# Substitutions in an antibody Fv against ribosomal protein eL38

The target was eL38, a protein of the large subunit of the eukaryotic ribosome. Its site comprised two helical stretches and adjoining loops, where hydrophobic side chains lay among lysines and arginines.

Target sequence: MMHPQKFVQSRPFSPLARGTWSSRTSNKMPRKIEEIKDFLLTARRKDAKSVKIKKNKDNVKFKVRCSRYLYTLVITDKEKAEKLKQSLPPGLAVKELK

Starting Fv: VH: QVQLQESGAGLVKPSETLSLTCGVAGGSIFFVLDSWIRQPPGKGLEWIGEIINPIYQKYNPSLKSRVTISVDTSKSQFSLKLSSVTAADTAVYYCARHDDHDSGSASMLYWGQGTLVTVSS VL: DIQMTQSPSILSASVGDRVTITCRASQSIGSKLAWYQQKPGKAPTLVIYDASSLQSGVPSRFSGTESGTEFTLTISSLQPDDFATYYCQQSYTSPLTFGQGTKLEIK

Here is the predicted structure of the unmutated complex.
């Protein structure tokens, strides 16, 4: 596949149905998001609570906490990372880690 | 509910730039997935590209060198520019907003009514 | 690019008929498929999302199924309002692509 896009699982139905994506046998693992598109849509969810931003030497990590999962995006392009930080939903708590 | 409305010139001369604007009412312009789609008269639908609040744009490779999609947040609008048009670009142009039911899907739930753009001398 | 092939291109049917429209993806797309209905001079409207989920407000006579890379839209008892052109669309990868359409006509 030249450019398969990994889709973020659809929002779990309230109050606790698993989403339309077939069952994951382990809900304990952090979920990696590979595309900025999917991260932005995840960060907009009603159950998104906070975003933590960690700037490392080689990348910047964005972690959005939702009710069930912690979703992580890794960006290596510093300019895109700064634009993403500025694009986060205004009602979402944002913390930059040191 | 979210309502979308296309606006712009319906007649564009060859080699010039087609420019359309989609006004958004009843919903945010922030952090949503919006698209442009076109349909030549009597033919099928073609996805032009998509945008999420200026950091993310993706364009159909067949049009990529000629297409720009942008957002004006102060006016709650997103826009399409298509440069160097020919008669092949004559179509009804739709703006659409994707819904959030799908896991990163691009199901287009809200559509504008469409606007015909004719490329002619 | 993922090619979406619809069949048939034109379907003639009578009110009350059960009709089925098929869409085949050129590769696996999971359940990332939508069905749209379009009437002349109007924008498309969403009928089915995620291959089999019925959009709110759409009559229950519409249903979608999937098997591998084949997807179907079924109308269990055709009504006059259902004569339209139907498009499938994959959202698995960019560019997003539509089938060429199936025109459902009155027999």

All structures and binding effects here were computed, not measured, and may be mistaken. HC and LC denote the antibody's heavy and light chains, each numbered sequentially, and residues without a chain label belong to the target.

The starting interface came from HC, with no steady contribution from LC. In CDR-H1, HC F31 lay against R44 and S87 through P90, with a backbone hydrogen bond to R44, while HC L33 met K37 and L41. In CDR-H2, HC E50 formed a salt bridge with K37, which HC Y56 also flanked. HC I52 covered K37, L40 and L41, and HC I55 reached K83 and L84. Each variant was built on the running best and compared with it.

## HC F30R

HC F30R, in CDR-H1, left predicted affinity about the same and was not kept. The phenylalanine had only grazed R44, and the arginine found no steady partner. The pose shifted, separating HC I52 from L41 at no evident cost.

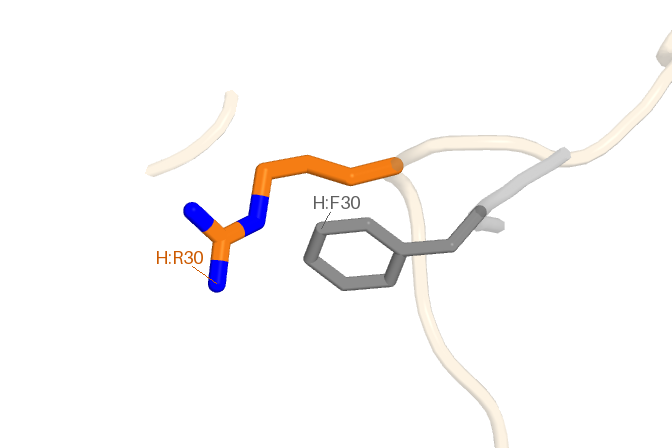
HC F30R is shown with the old side chain gray and the new one orange; target residues, blue in close-ups, were too distant to draw. These views use one predicted model apiece and draw its polar contacts as dashes; the discussion ignores those that don't recur across predictions.

## HC F30R and D100V

Combining HC F30R with HC D100V gave a predicted gain, and both entered the running best. In CDR-H3, the aspartate had lacked a steady contact, whereas valine settled against L41 and R44. HC R30 merely brushed Q86, and the shifted pose loosened HC L33 from K37 and HC I52 from L41. Since HC F30R alone had been neutral, the valine probably supplied the benefit by covering nonpolar surface.

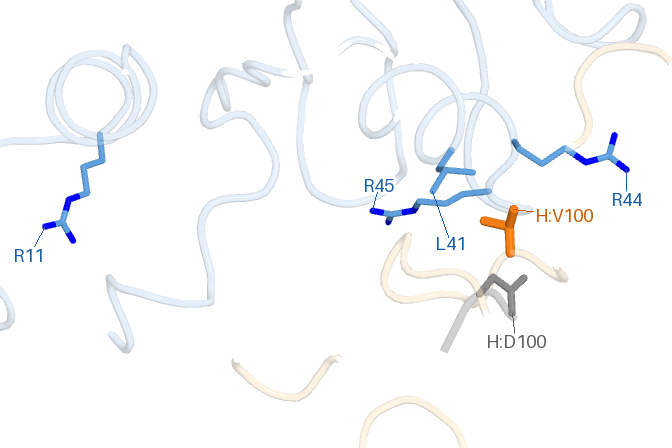
HC D100V is shown with target R11, L41, R44 and R45.

## HC E50Q and Y56R

HC E50Q with HC Y56R brought a large predicted loss and was dropped. Both original residues had engaged K37, and the variant could not be placed reliably on the target. Removing an acid and adding a positive charge beside a lysine was plausibly unfavorable, though the effects could not be separated.

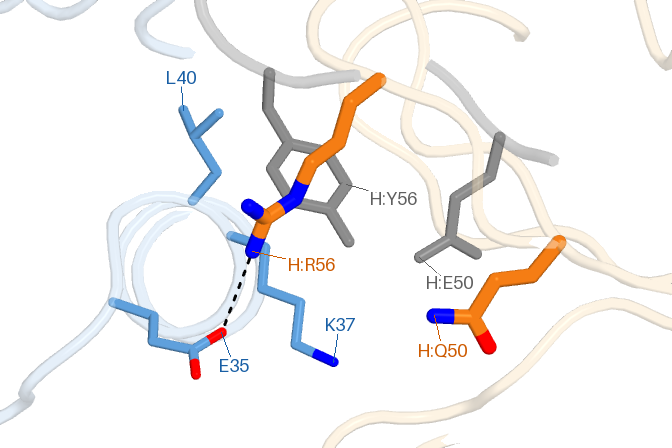
HC E50Q and Y56R appear with target E35, K37 and L40.

## HC E50R

HC E50R alone was expected to reduce affinity sharply, so the glutamate stayed. Again no dependable pose emerged. Charge reversal would replace the attraction to K37 with repulsion, suggesting that this salt bridge helped anchor the antibody.

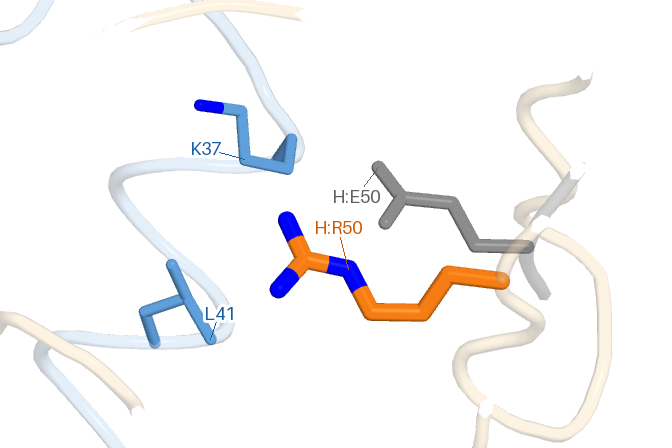
HC E50R is drawn beside target K37 and L41.

## HC L33V and Y56S

A predicted loss followed HC L33V with HC Y56S, and neither was retained. HC V33 rested against K37, which the leucine had only skimmed, but HC S56 gave up the tyrosine's contact there. The shifted pose added a salt bridge from HC K58 to E35. Losing an aromatic ring along the lysine's hydrocarbon stem may have outweighed these additions.

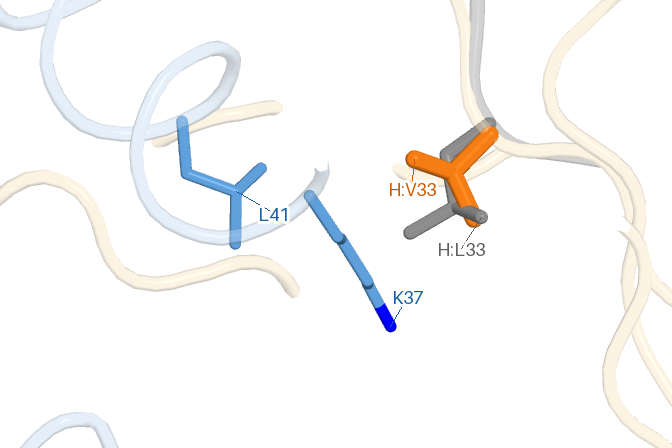
HC L33V appears with target K37 and L41, with the old binder laid onto the new pose.

## HC N53T and S103D

HC N53T with HC S103D made little predicted difference, leaving the running best in place. Although the pose moved, HC position 53 still only brushed S87, and HC position 103 only brushed R45. The new acid formed no salt bridge despite the nearby arginine.

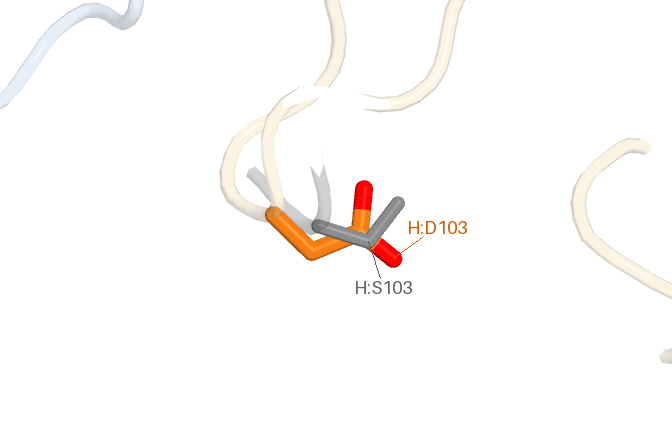
HC S103D is shown with the old binder overlaid on the new pose and no target residue near enough to draw.

## HC I52F and G104D

Together, HC I52F and HC G104D were expected to reduce affinity and were set aside. In an altered pose, the phenylalanine reached L41 as well as L40, while HC position 104 exchanged light contact with L41 and R45 for light contact with T42 and R45. These contacts did not explain the loss; ring bulk or reduced CDR-H3 flexibility might have contributed.

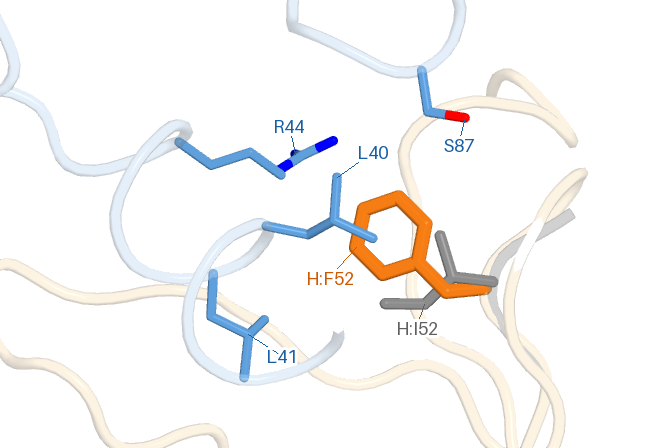
HC I52F appears with target L40, L41, R44 and S87, with the old binder superimposed on the new pose.

## HC F31L and I52V

Predicted affinity held roughly level with HC F31L and HC I52V, which were not adopted. HC F31 had spanned L40, R44 and S87 through P89; leucine lay against only S87 but made a backbone hydrogen bond to R44. HC V52 scarcely reached L40. New contacts in the shifted pose may have compensated: HC L33 met K37, HC K58 paired with E35, and HC D102 hydrogen-bonded to K46, backbone to backbone.

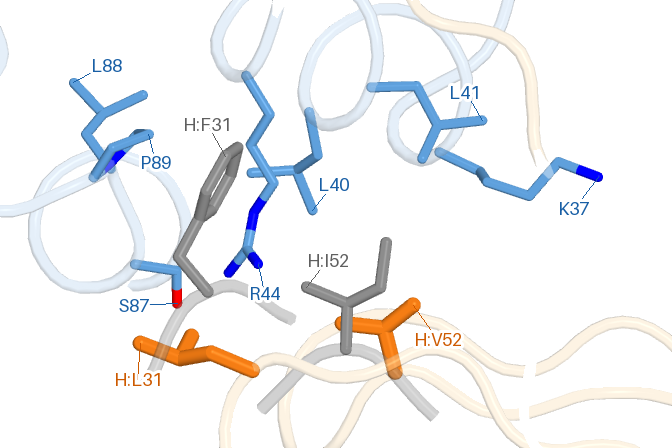
HC F31L and I52V are shown among target K37, L40, L41, R44 and S87 through P89.

## HC N53Q

HC N53Q was predicted to be neutral and was not carried forward. The longer amide, like the shorter one, only grazed S87. As the pose moved, HC F31 traded L40 and R44 for P90.

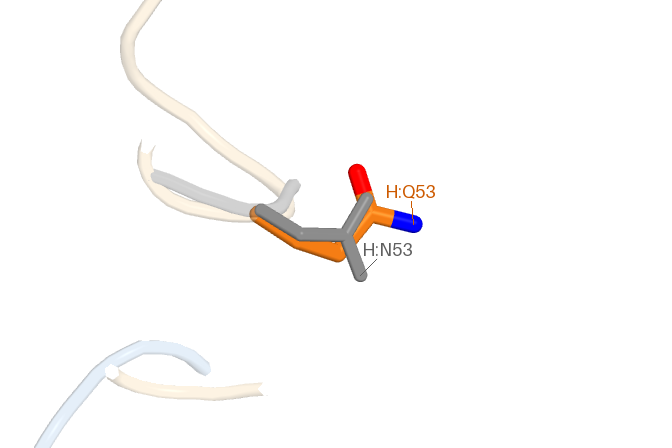
HC N53Q is shown with the old binder laid onto the new pose and no target residue within drawing distance.

## HC F31V and E50Q

Pairing HC F31V with HC E50Q produced a large predicted loss, and the running best stood. The substitutions removed the broadly contacting ring and the charge paired with K37, and no trustworthy pose resulted. Every variant lacking HC E50 had fared similarly, which implicated the salt bridge without clearing the valine.

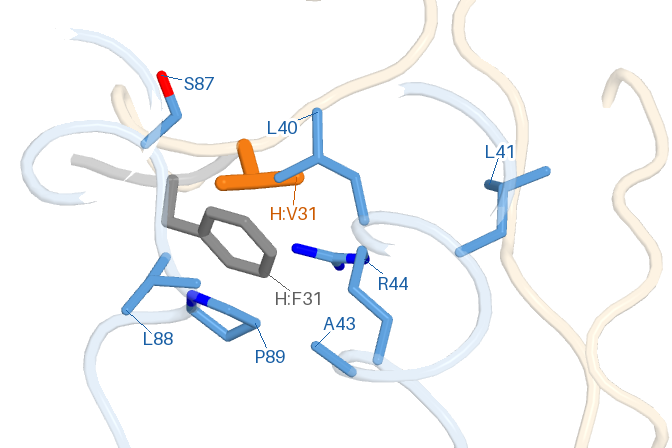
HC F31V appears with target L40, L41, A43, R44 and S87 through P89.

## HC R30V and I55N

HC R30V with HC I55N caused no clear predicted change and was not kept. In a shifted pose, HC position 30 brushed S87 instead of Q86. HC I55 had nestled among I36, K80, K83 and L84, whereas asparagine retained only K80. The contacts left unexplained why this cost so little.

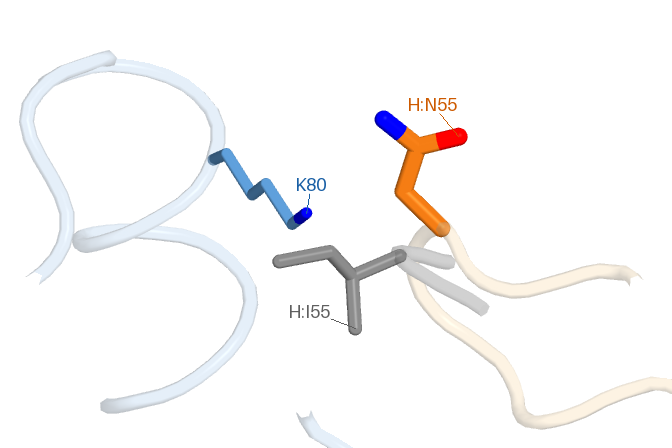
HC I55N is drawn with target K80, with the old binder overlaid on the new pose.

## HC F31I

With HC F31I, expected affinity was essentially unchanged, so the phenylalanine remained. The pose adjusted, and isoleucine lay against just S87 and L88 while making a backbone hydrogen bond to R44. As with leucine, the ring's wider coverage appeared dispensable.

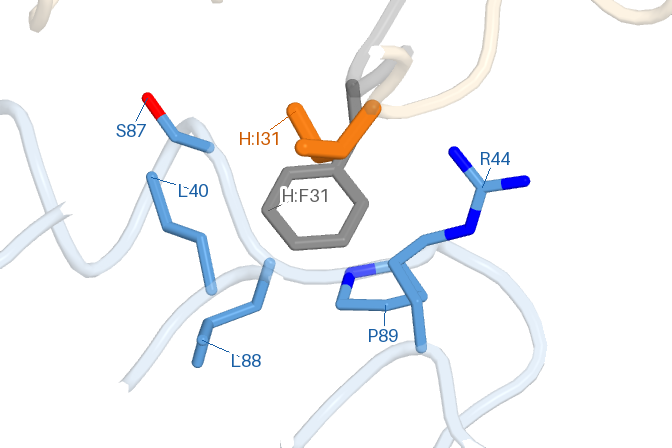
HC F31I appears with target L40, R44 and S87 through P89, with the old binder superimposed on the new pose.

## HC F31G

HC F31G delivered a large predicted gain and became the running best. Glycine surrendered all the ring's packing and made a backbone hydrogen bond to R44. In the new pose, HC P54 met Q86 and HC V100 reached R45. Leucine and isoleucine had made that hydrogen bond without a gain, so the bond alone was an unlikely cause. Removing the side chain, or freeing the backbone, more plausibly let the neighboring loops seat better.

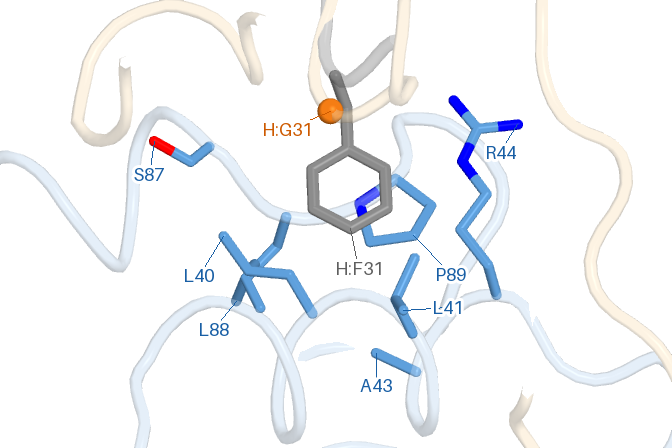
HC F31G is shown with target L40, L41, A43, R44 and S87 through P89.

## HC I55V and D99E

HC I55V with HC D99E was expected to enhance affinity, and both joined the running best. Valine let go of K80 but preserved the contacts with I36, K83, L84 and S87, including a backbone hydrogen bond to S87. Neither acid at HC position 99, in CDR-H3, steadily touched the target. The contacts offered no clear explanation, and neither substitution could be credited alone.

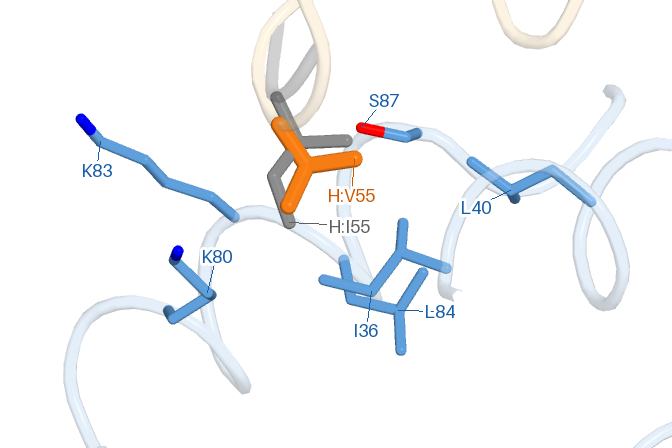
HC I55V is drawn among target I36, L40, K80, K83, L84 and S87.

## HC D102P

Little predicted change came from HC D102P, and the aspartate stayed. This CDR-H3 residue had lightly touched R45 and K46, while proline grazed only R45. HC G31 lost its hydrogen bond to R44, again suggesting that this bond was not decisive.

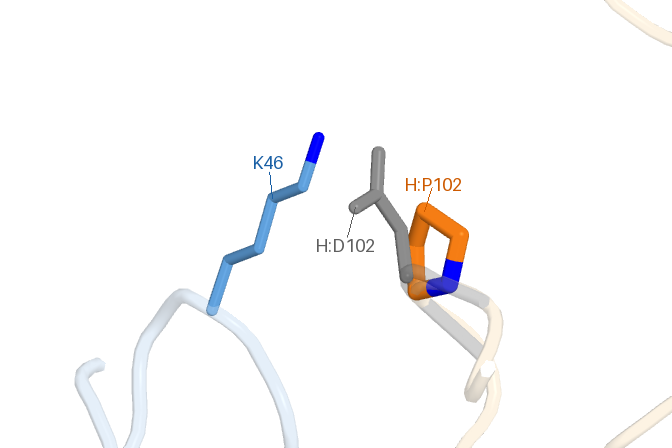
HC D102P appears beside target K46.

## HC V32H and V100E

HC V32H with HC V100E led to a predicted loss and was discarded. In CDR-H1, histidine turned a glancing contact with R44 into packing and a hydrogen bond. HC E100 formed a salt bridge with R44 but gave up the valine's contacts with L41 and R45. HC S28 also left P90, and HC G31 lost its bond to R44. The added polar interactions apparently did not repay the lost nonpolar coverage.

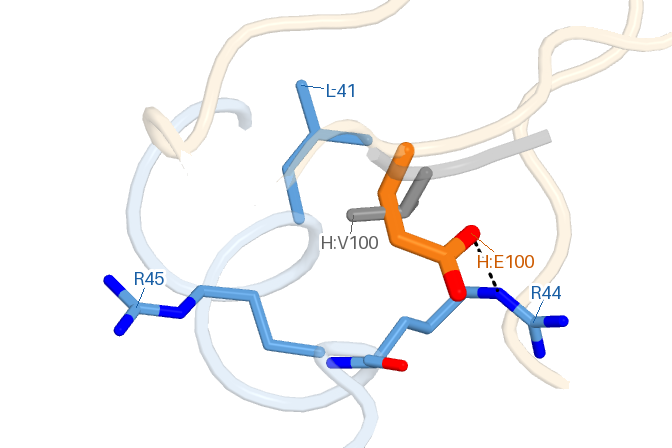
HC V100E is shown with target L41, R44 and R45.

## The best design: HC F30R, F31G, I55V, D99E and D100V

The overall best carried these five substitutions, with a large predicted gain over the start and a confidently modelled interface.

Final Fv: VH: QVQLQESGAGLVKPSETLSLTCGVAGGSIRGVLDSWIRQPPGKGLEWIGEIINPVYQKYNPSLKSRVTISVDTSKSQFSLKLSSVTAADTAVYYCARHEVHDSGSASMLYWGQGTLVTVSS VL: DIQMTQSPSILSASVGDRVTITCRASQSIGSKLAWYQQKPGKAPTLVIYDASSLQSGVPSRFSGTESGTEFTLTISSLQPDDFATYYCQQSYTSPLTFGQGTKLEIK

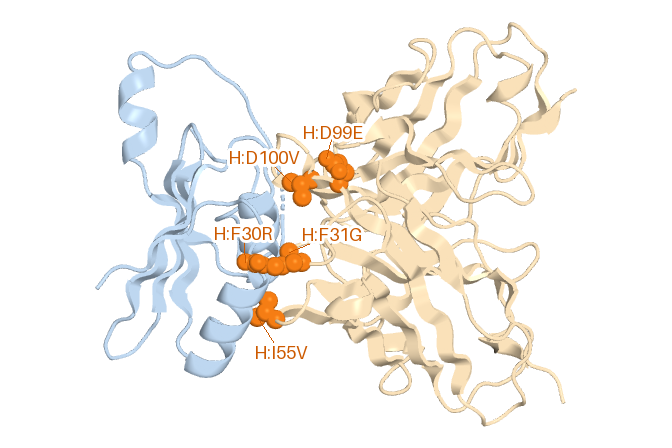
The whole final complex is shown with the target pale blue, the binder pale orange and side chains differing from the start as orange spheres.

## What eL38 wanted from a binder

Around K37, the predictions favored glutamate at HC position 50 and, less certainly, tyrosine at HC position 56. The neighboring surface suited modest hydrophobic side chains: HC I52 on L40, and HC L33, HC V100 and HC A106 on L41.

At HC position 31, the predictions favored glycine, whose backbone bonded to R44 and S87. Nearby, HC P54 and HC V55 covered the helix from K83 to S87, although HC position 55 had tolerated asparagine in one pairing. HC S28 and HC R30 lay against P90, with the arginine also bonding to the L88 backbone.

The predictions argued most strongly against replacing HC E50, and also against bulk at HC position 31 or an acid at HC position 100. Although the site was rich in positive charge, no variant that added an acid to CDR-H3 gave a predicted gain. A close fit around the K37 salt bridge appeared to matter more than extra charge or larger side chains.